# Shaping a minibinder for an allophanate hydrolase domain protein

Our target is the allophanate hydrolase C-terminal domain-containing protein from Actinomycetota.

Here is its sequence: MRRAASAVASANTDAGRSGSERWTRMTPSISPKSRSVRSPEVELAVVGAHLSDQPLNPQLLSLGAHFDRTTTTAPGYRLHALSTTPPKPGLVHIGEGGAAIEAEVWRLPAEGLGRLLAALPRPMALGGVELADGTRVPGFLCEPGALSGAEDITAYGGWRAYLRRDPRP

And here is the starting minibinder: MELHFEFDYFNGMKVIVDLKKIEEDDIIRYKYKAELFIDGKIYYSKGEIDIPKSLGQSDEYIANIITARFIYKVMNQ

Predicted structure:
């Protein structure tokens, strides 16, 4: 277990040299000064159907989300085309042998993220995703059971690149 | 092998996951205990998940999935 045991050890913050980072810092609080009125904003990493101009992006907008930045995951990830209807990508962290996957970071009220989580269909899951800048934010992962038999599309670098591929007969 | 993970989510939601990782011939068996802290309440879950070794996933990824399933169940009961 390269880093996982580090839940306690990453309380001492390493490996993921993100330093103090990690999962324990996923937007626990924006600032003590935002306490008064509104839900604090949190970050959400998206890699598939919620990307800009993708079919579920309006779901984010309806929850009060706004685009923050384009980025990639850290280089420990792989992406799969799931056999869902409609097709969705599945993101998995493997560490060595993984790649950086195109992502966007959106910001939304914490209440909105809670609603999204409550409505999340299987096999999708919401968990910590490490970004290229070393930060760790909530993002969409895929349950392992859905990966069996799914096409590994990591070489395309991201879901939108895969969708734009030339499907050769 | 025993592994410990703590995840802080939004809204003060926190999950603690302890895994026992048992490697067998073609699978990795994870026995887990998890605690979810939300709104002053504590929920508990335990279970087991077998993952093919060929998948190559990290242990932290498995802990994230266990956490996500646990939160989903609690929020949709």
């Amino acid at each position: 277990m390269r880093r996982a045991a580090s839940a306690v050890a990453s309380a001492n913050t390493d490996a993921g040299r993100s330093g103090s980072e990690r999962w324990t810092r996923m937007t626990p609080s924006i600032s003590p000064k935002s306490r008064s009125v509104r839900s604090p904003e949190v970050e959400l990493a998206v890699v598939g159907a919620h990307l800009s101009d993708q079919p579920l992006n309006p779901q984010l907008l309806s929850l009060g989300a706004h685009f923050d930045r384009t980025t990639t995951t850290a280089p420990g990830y792989r992406l799969h085309a799931l056999s869902t209807t409609p097709p969705k990508p599945g993101l998995v962290h493997i560490g060595e042998g993984g790649a950086a996957i195109e992502a966007e970071v959106w910001r939304l009220p914490a209440e909105g993220l809670g609603r999204l989580l409550a409505a999340l269909p299987r096999p999708m899951a919401l968990g910590g995703v490490e970004l290229a800048d070393g930060t760790r934010v909530p993002g969409f992962l895929c349950e392992p059971g859905a990966l069996s038999g799914a096409e590994d599309i990591t070489a395309y670098g991201g879901w939108r690149a895969y969708l734009r591929r030339d499907p050769r007969p | 092998m025993e592994l410990h993970f703590e995840f802080d989510y939004f809204n003060g939601m926190k999950v603690i996951v302890d895994l026992k990782k048992i490697e067998e011939d073609d699978i990795i068996r994870y026995k887990y205990k998890a605690e979810l802290f939300i709104d002053g309440k504590i929920y508990y879950s335990k279970g087991e998940i077998d993952i093919p070794k060929s998948l190559g996933q990290s242990d932290e990824y498995i802990a994230n999935i266990i956490t996500a399933r646990f939160i989903y169940k609690v929020m949709n009961q």

All the structures and effects we discuss come from computation, not from experiment.

## The binder's first strand and its loops

The starting design is our first template, and we give it two mutations, F10M and S58W. On the binder's first strand, F10 rests against the target's helical residues A110, L113 and G114. S58, in a loop, hydrogen bonds with target H93 through both backbone and side chain.

Applied to this binder, the pair is predicted to be highly detrimental to binding, and no reliable bound arrangement emerges. Methionine may cover the helix less well than a ring, or tryptophan may crowd H93, but we cannot separate the two. We keep the template.

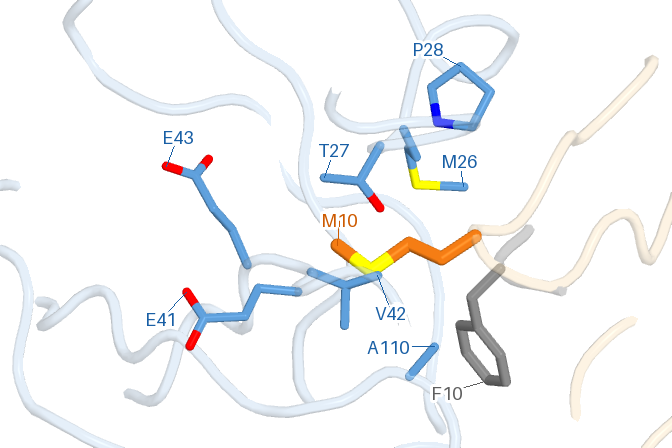
F10M, laid onto the template's pose near target V42 and A110, with the old side chain gray, the new one orange and target residues blue. Here and below, any dashes link polar atoms that lie close in one sampled model; some don't hold up in repeat predictions, and the text doesn't count them.

Now take K21L with S58H. K21, on the binder's second strand, has no lasting contact with the target, while S58 again has target H93 as its partner. Modeling suggests that the binder loses a great deal of affinity, and its placement becomes uncertain, so the template stays. Both variants so far replace the small serine with a bulky ring, which hints at limited room there, though neither tests that change alone.

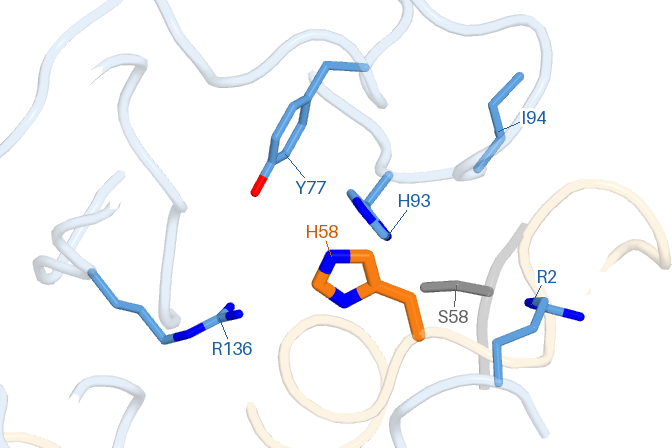
S58H, laid onto the template's pose beside target H93, I94 and R136.

Next, D8E lengthens a first-strand aspartate that lies against target T24. This mutation is expected to leave binding essentially unchanged. The binder shifts, and the glutamate finds no consistent partner, so the T24 contact probably contributes little. We keep D8.

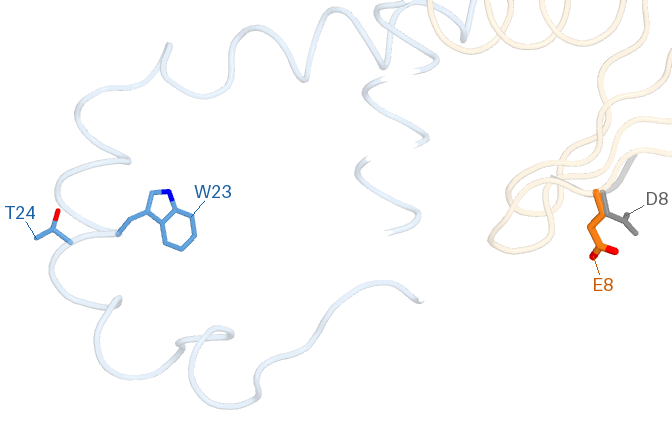
D8E, with target W23 and T24.

What about reversing a charge? D25K changes a binder loop residue that has no stable target contact. Its predicted effect on binding is neutral. The pose moves somewhat, but the lysine does not engage the target either, which likely explains why its charge matters so little. The template stands.

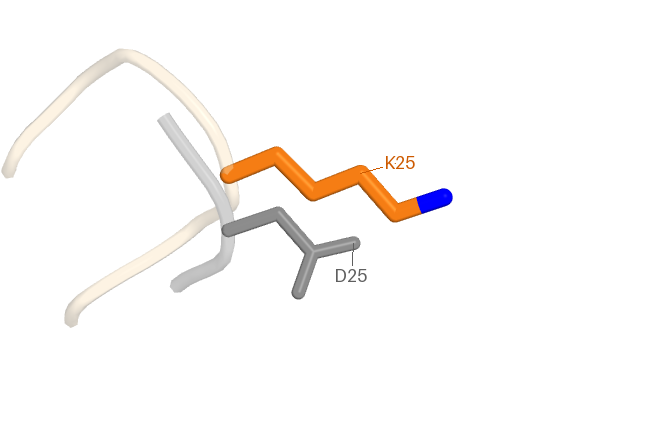
D25K, with no target residue near enough to draw.

Back on the first strand, E6N replaces a glutamate that only grazes target A7. In the model, the binder retains about the same affinity. It settles a little differently, with the asparagine making no persistent contact. The negative charge appears dispensable, but we do not adopt the change.

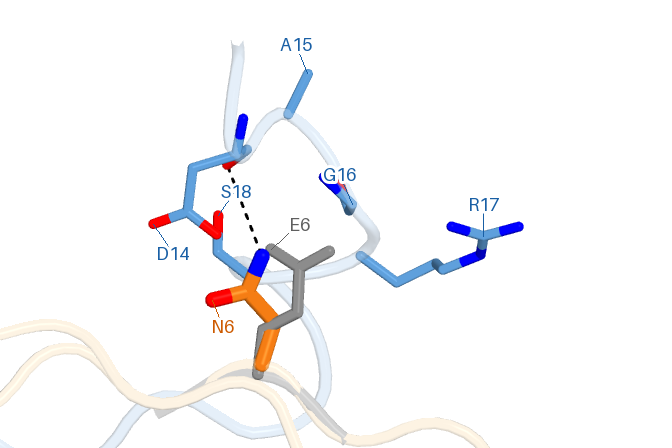
E6N, with the old binder laid onto the new pose near target residues D14 to S18.

## The binder's helix and the loop before it

In the binder's helix, A68 sits against A125 on a target strand, and A68L enlarges it. This mutation is predicted to weaken binding severely, leaving no trustworthy pose. A larger hydrophobic group helps when there is a cavity to fill. Here the helix probably lies too close to the target to admit leucine, and we keep alanine.

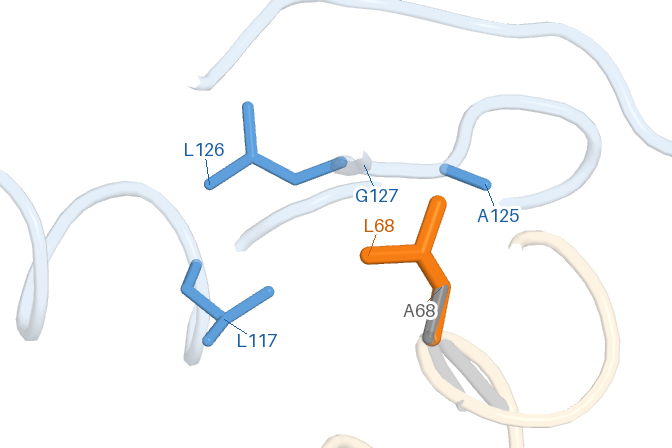
A68L, laid onto the template's pose among target L117, A125, L126 and G127.

Y61F removes a hydroxyl from the same helix. The tyrosine contacts target V92, L141 and P144 and hydrogen bonds to the backbone of C142. Applied to our template, the mutation is predicted to be detrimental. The binder takes a different pose, with F61 against target P55. Since the ring is preserved, we can infer that the hydroxyl's hydrogen bond helps fix where it sits. Tyrosine stays.

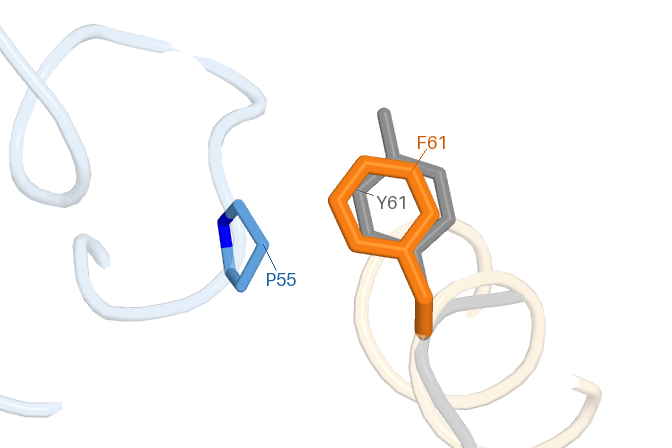
Y61F, with the old binder laid onto the new pose beside target P55.

Just before the helix, Q57F changes a glutamine that brushes target V92, H93 and I94. Modeling suggests that the binder gains a great deal of affinity. The phenylalanine nestles against target V92, P144 and L147, and covering that hydrophobic patch is the likely source of the gain. As the pose adjusts, binder I51 leaves target P144, and binder N76 loses its hydrogen bond to the backbone of target A118, apparently an affordable price. This variant becomes our template.

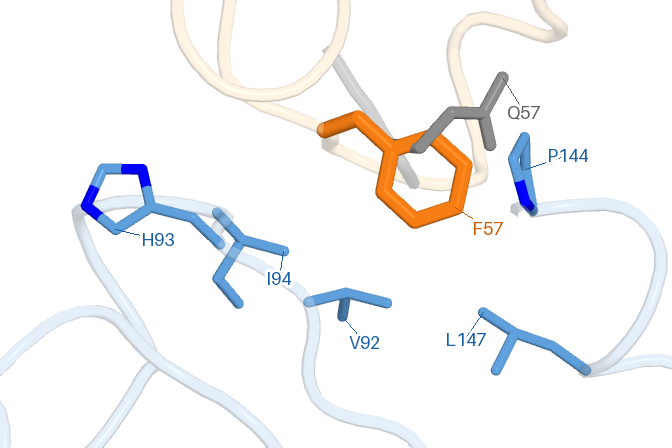
Q57F, with target V92, H93, I94, P144 and L147.

From there, consider F57H with Y61D. F57 covers the patch we just met, while Y61 touches target V92, H93, L141 and P144 and bonds to the C142 backbone. Together, the mutations are expected to weaken binding sharply, and no dependable complex is found. A more polar ring and a short, charged side chain both seem poor matches for this largely nonpolar surface, although we cannot apportion the loss. We keep F57 and Y61.

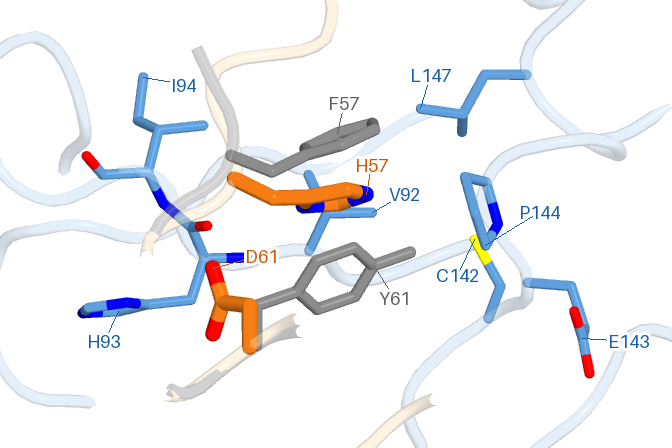
F57H and Y61D, laid onto the template's pose near target V92, C142, P144 and L147.

## The strand and loop on either side of the helix

We return to the first strand with F5Y and F7L. In the current template, F7 leans on target A7, and F5 only skims that same residue. Applied here, the pair is predicted to be beneficial for binding.

The pose shifts: L7 meets target G127 and G128, binder Y9 gains contact with target P138, and Y5 has no regular partner. Glycines leave a strand's backbone exposed, and leucine may fit well against it. Still, the mutations arrive together, so neither gets sole credit. Both enter the template.

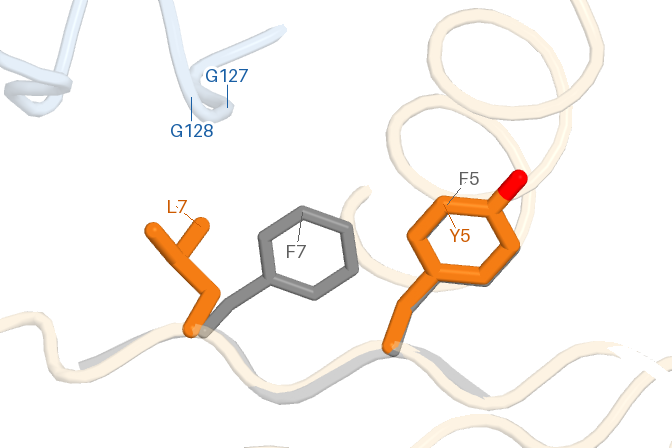
F5Y and F7L, with the old binder laid onto the new pose beside target G127 and G128.

Now we try D8E in this background, where the aspartate lightly touches target P138. Modeling suggests that the binder gains affinity. The pose shifts, yet the glutamate also just brushes P138, so the contacts do not explain the improvement. Notice that the same mutation is neutral in the starting design: an effect can depend on the surrounding sequence and pose. We carry E8 forward.

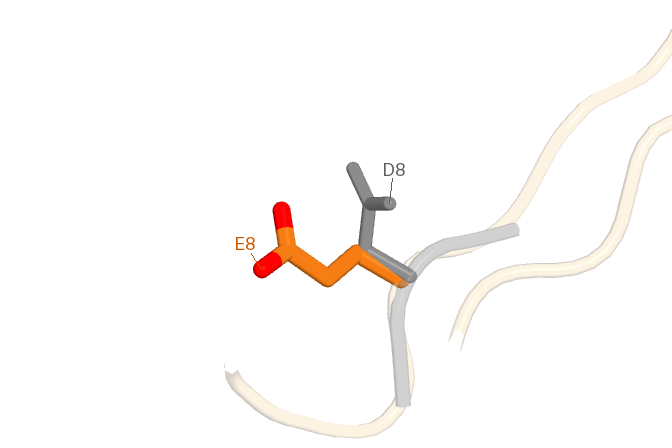
D8E, with no target residue within drawing distance.

Next, F57Q restores the original glutamine where phenylalanine contacts target V92, P144 and L147. This mutation is predicted to weaken binding greatly. Glutamine makes only glancing contact with target V92, H93 and I94. Binder I51 and L55 reach target P144, and binder F10 reaches target V42, but binder L7 leaves the two glycines and Y9 leaves target L117. The new contacts seem unable to replace a ring on the hydrophobic patch, and we retain F57.

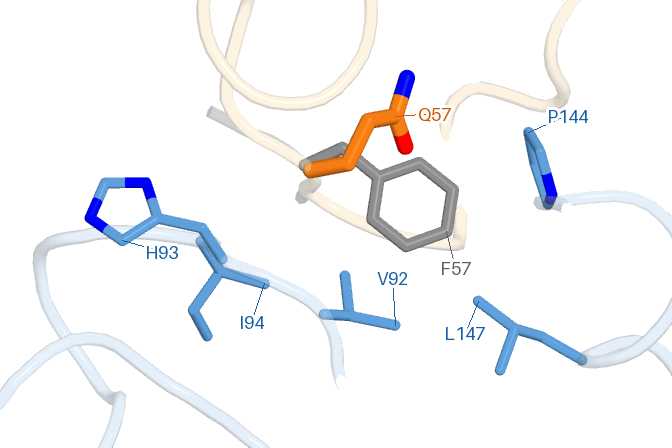
F57Q, with target V92, H93, I94, P144 and L147.

## Along the target strand from A125 to G128

N64Q adds a methylene to a binder helix residue that contacts target G127 and L141 and hydrogen bonds to the G128 backbone. Applied to this template, it is predicted to be detrimental. Glutamine preserves the hydrogen bond and the L141 contact, but loses G127, and the binder adopts a different pose. The longer side chain may be able to make that bond only by displacing the helix. We keep asparagine.

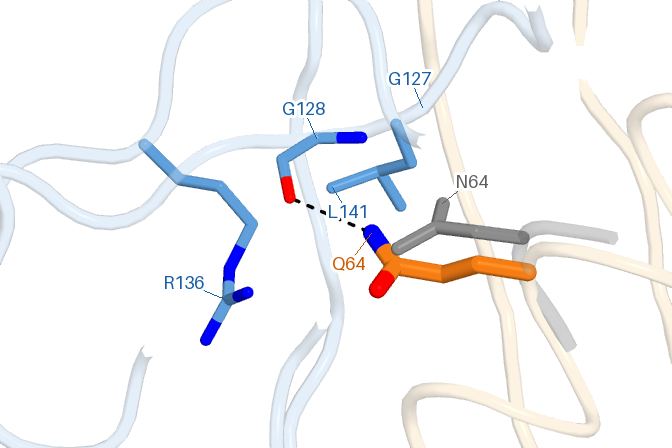
N64Q, with target G127, G128, R136 and L141.

Suppose we combine N64Q with G12D. Binder N64 has the partners just described, and G12 lies in a loop without sustained target contact. In the model, the binder loses affinity. D12 finds no partner, while Q64 again holds target G128 and L141 but not G127. Binder Y61 gains target L141 and binder I71 gains target L117, as L7 slips off the glycines and Y9 off L117. Since N64Q alone gives a similar outcome, it probably accounts for this one. The template is unchanged.

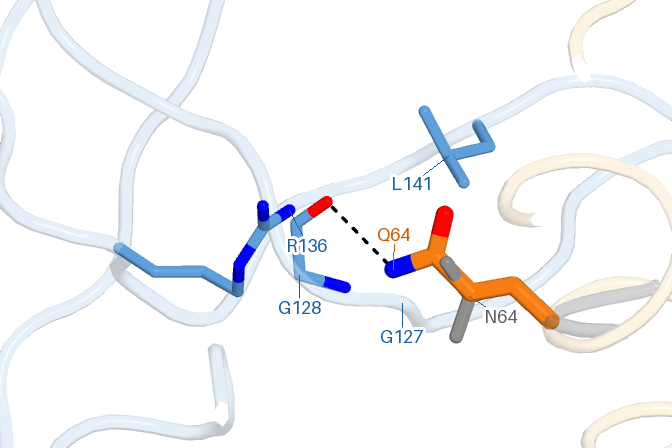
N64Q, with the old binder laid onto the new pose near target G127, G128, R136 and L141.

Now consider L55A with A68S. Binder L55 is a loop residue grazing target I94, and A68 rests on target A125. The pair is expected to leave binding about the same.

A55 still grazes I94, while S68 keeps A125 and adds a hydrogen bond to the backbone of target L126. With a shift in pose, binder F10, I71 and Y72 pick up target V42, L117 and A118, respectively. Serine appears small enough to fit, but the cost of burying its hydroxyl, or of trimming L55, may offset these additions. We adopt neither mutation.

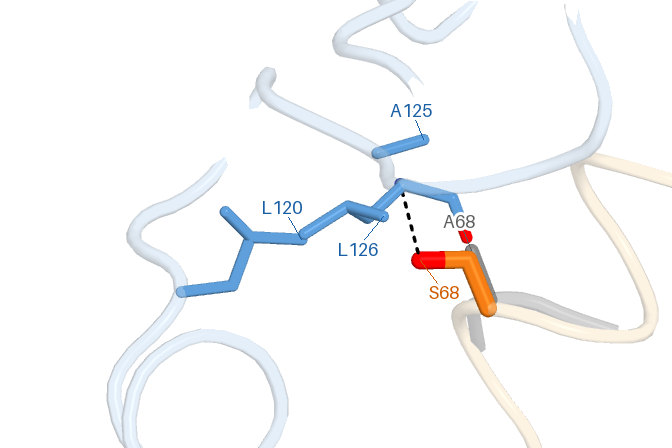
A68S, with the old binder laid onto the new pose beside target L120, A125 and L126.

## The interface as a whole

Our best design carries F5Y, F7L, D8E and Q57F. It is predicted to bind far better than the starting design, with a confidently modeled interface.

Here is its sequence: MELHYELEYFNGMKVIVDLKKIEEDDIIRYKYKAELFIDGKIYYSKGEIDIPKSLGFSDEYIANIITARFIYKVMNQ

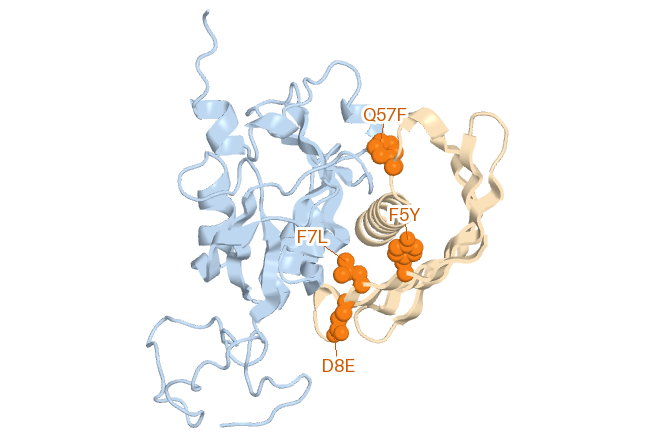
The whole final complex, with the target pale blue, the binder pale orange and the side chains changed from the start as orange spheres.

So what does this target want? Most clearly, the predictions favor a hydrophobic ring at binder position 57, covering target V92, P144 and L147. They also favor side chains that reach the target's backbone precisely: tyrosine at 61 for C142, and asparagine at 64 for G128. Small residues appear to suit position 58, where serine bonds with target H93, and position 68, against target A125.

On the binder's first strand, the favored combination is Y5, L7 and E8, with L7 against the target's glycines. Nearby, binder Y9, F10, M13 and M75 cover the target helix around L113 and L117, while binder E60 and R69 form salt bridges with target R136 and E143. None of these six is tested alone, so their support is structural.

The predictions argue against leucine at 68, probably bulk at 58, a polar side chain at 57, losing the hydroxyl at 61 and lengthening the amide at 64. They favor covering the target's nonpolar patch while preserving the close fit of those hydrogen bonds.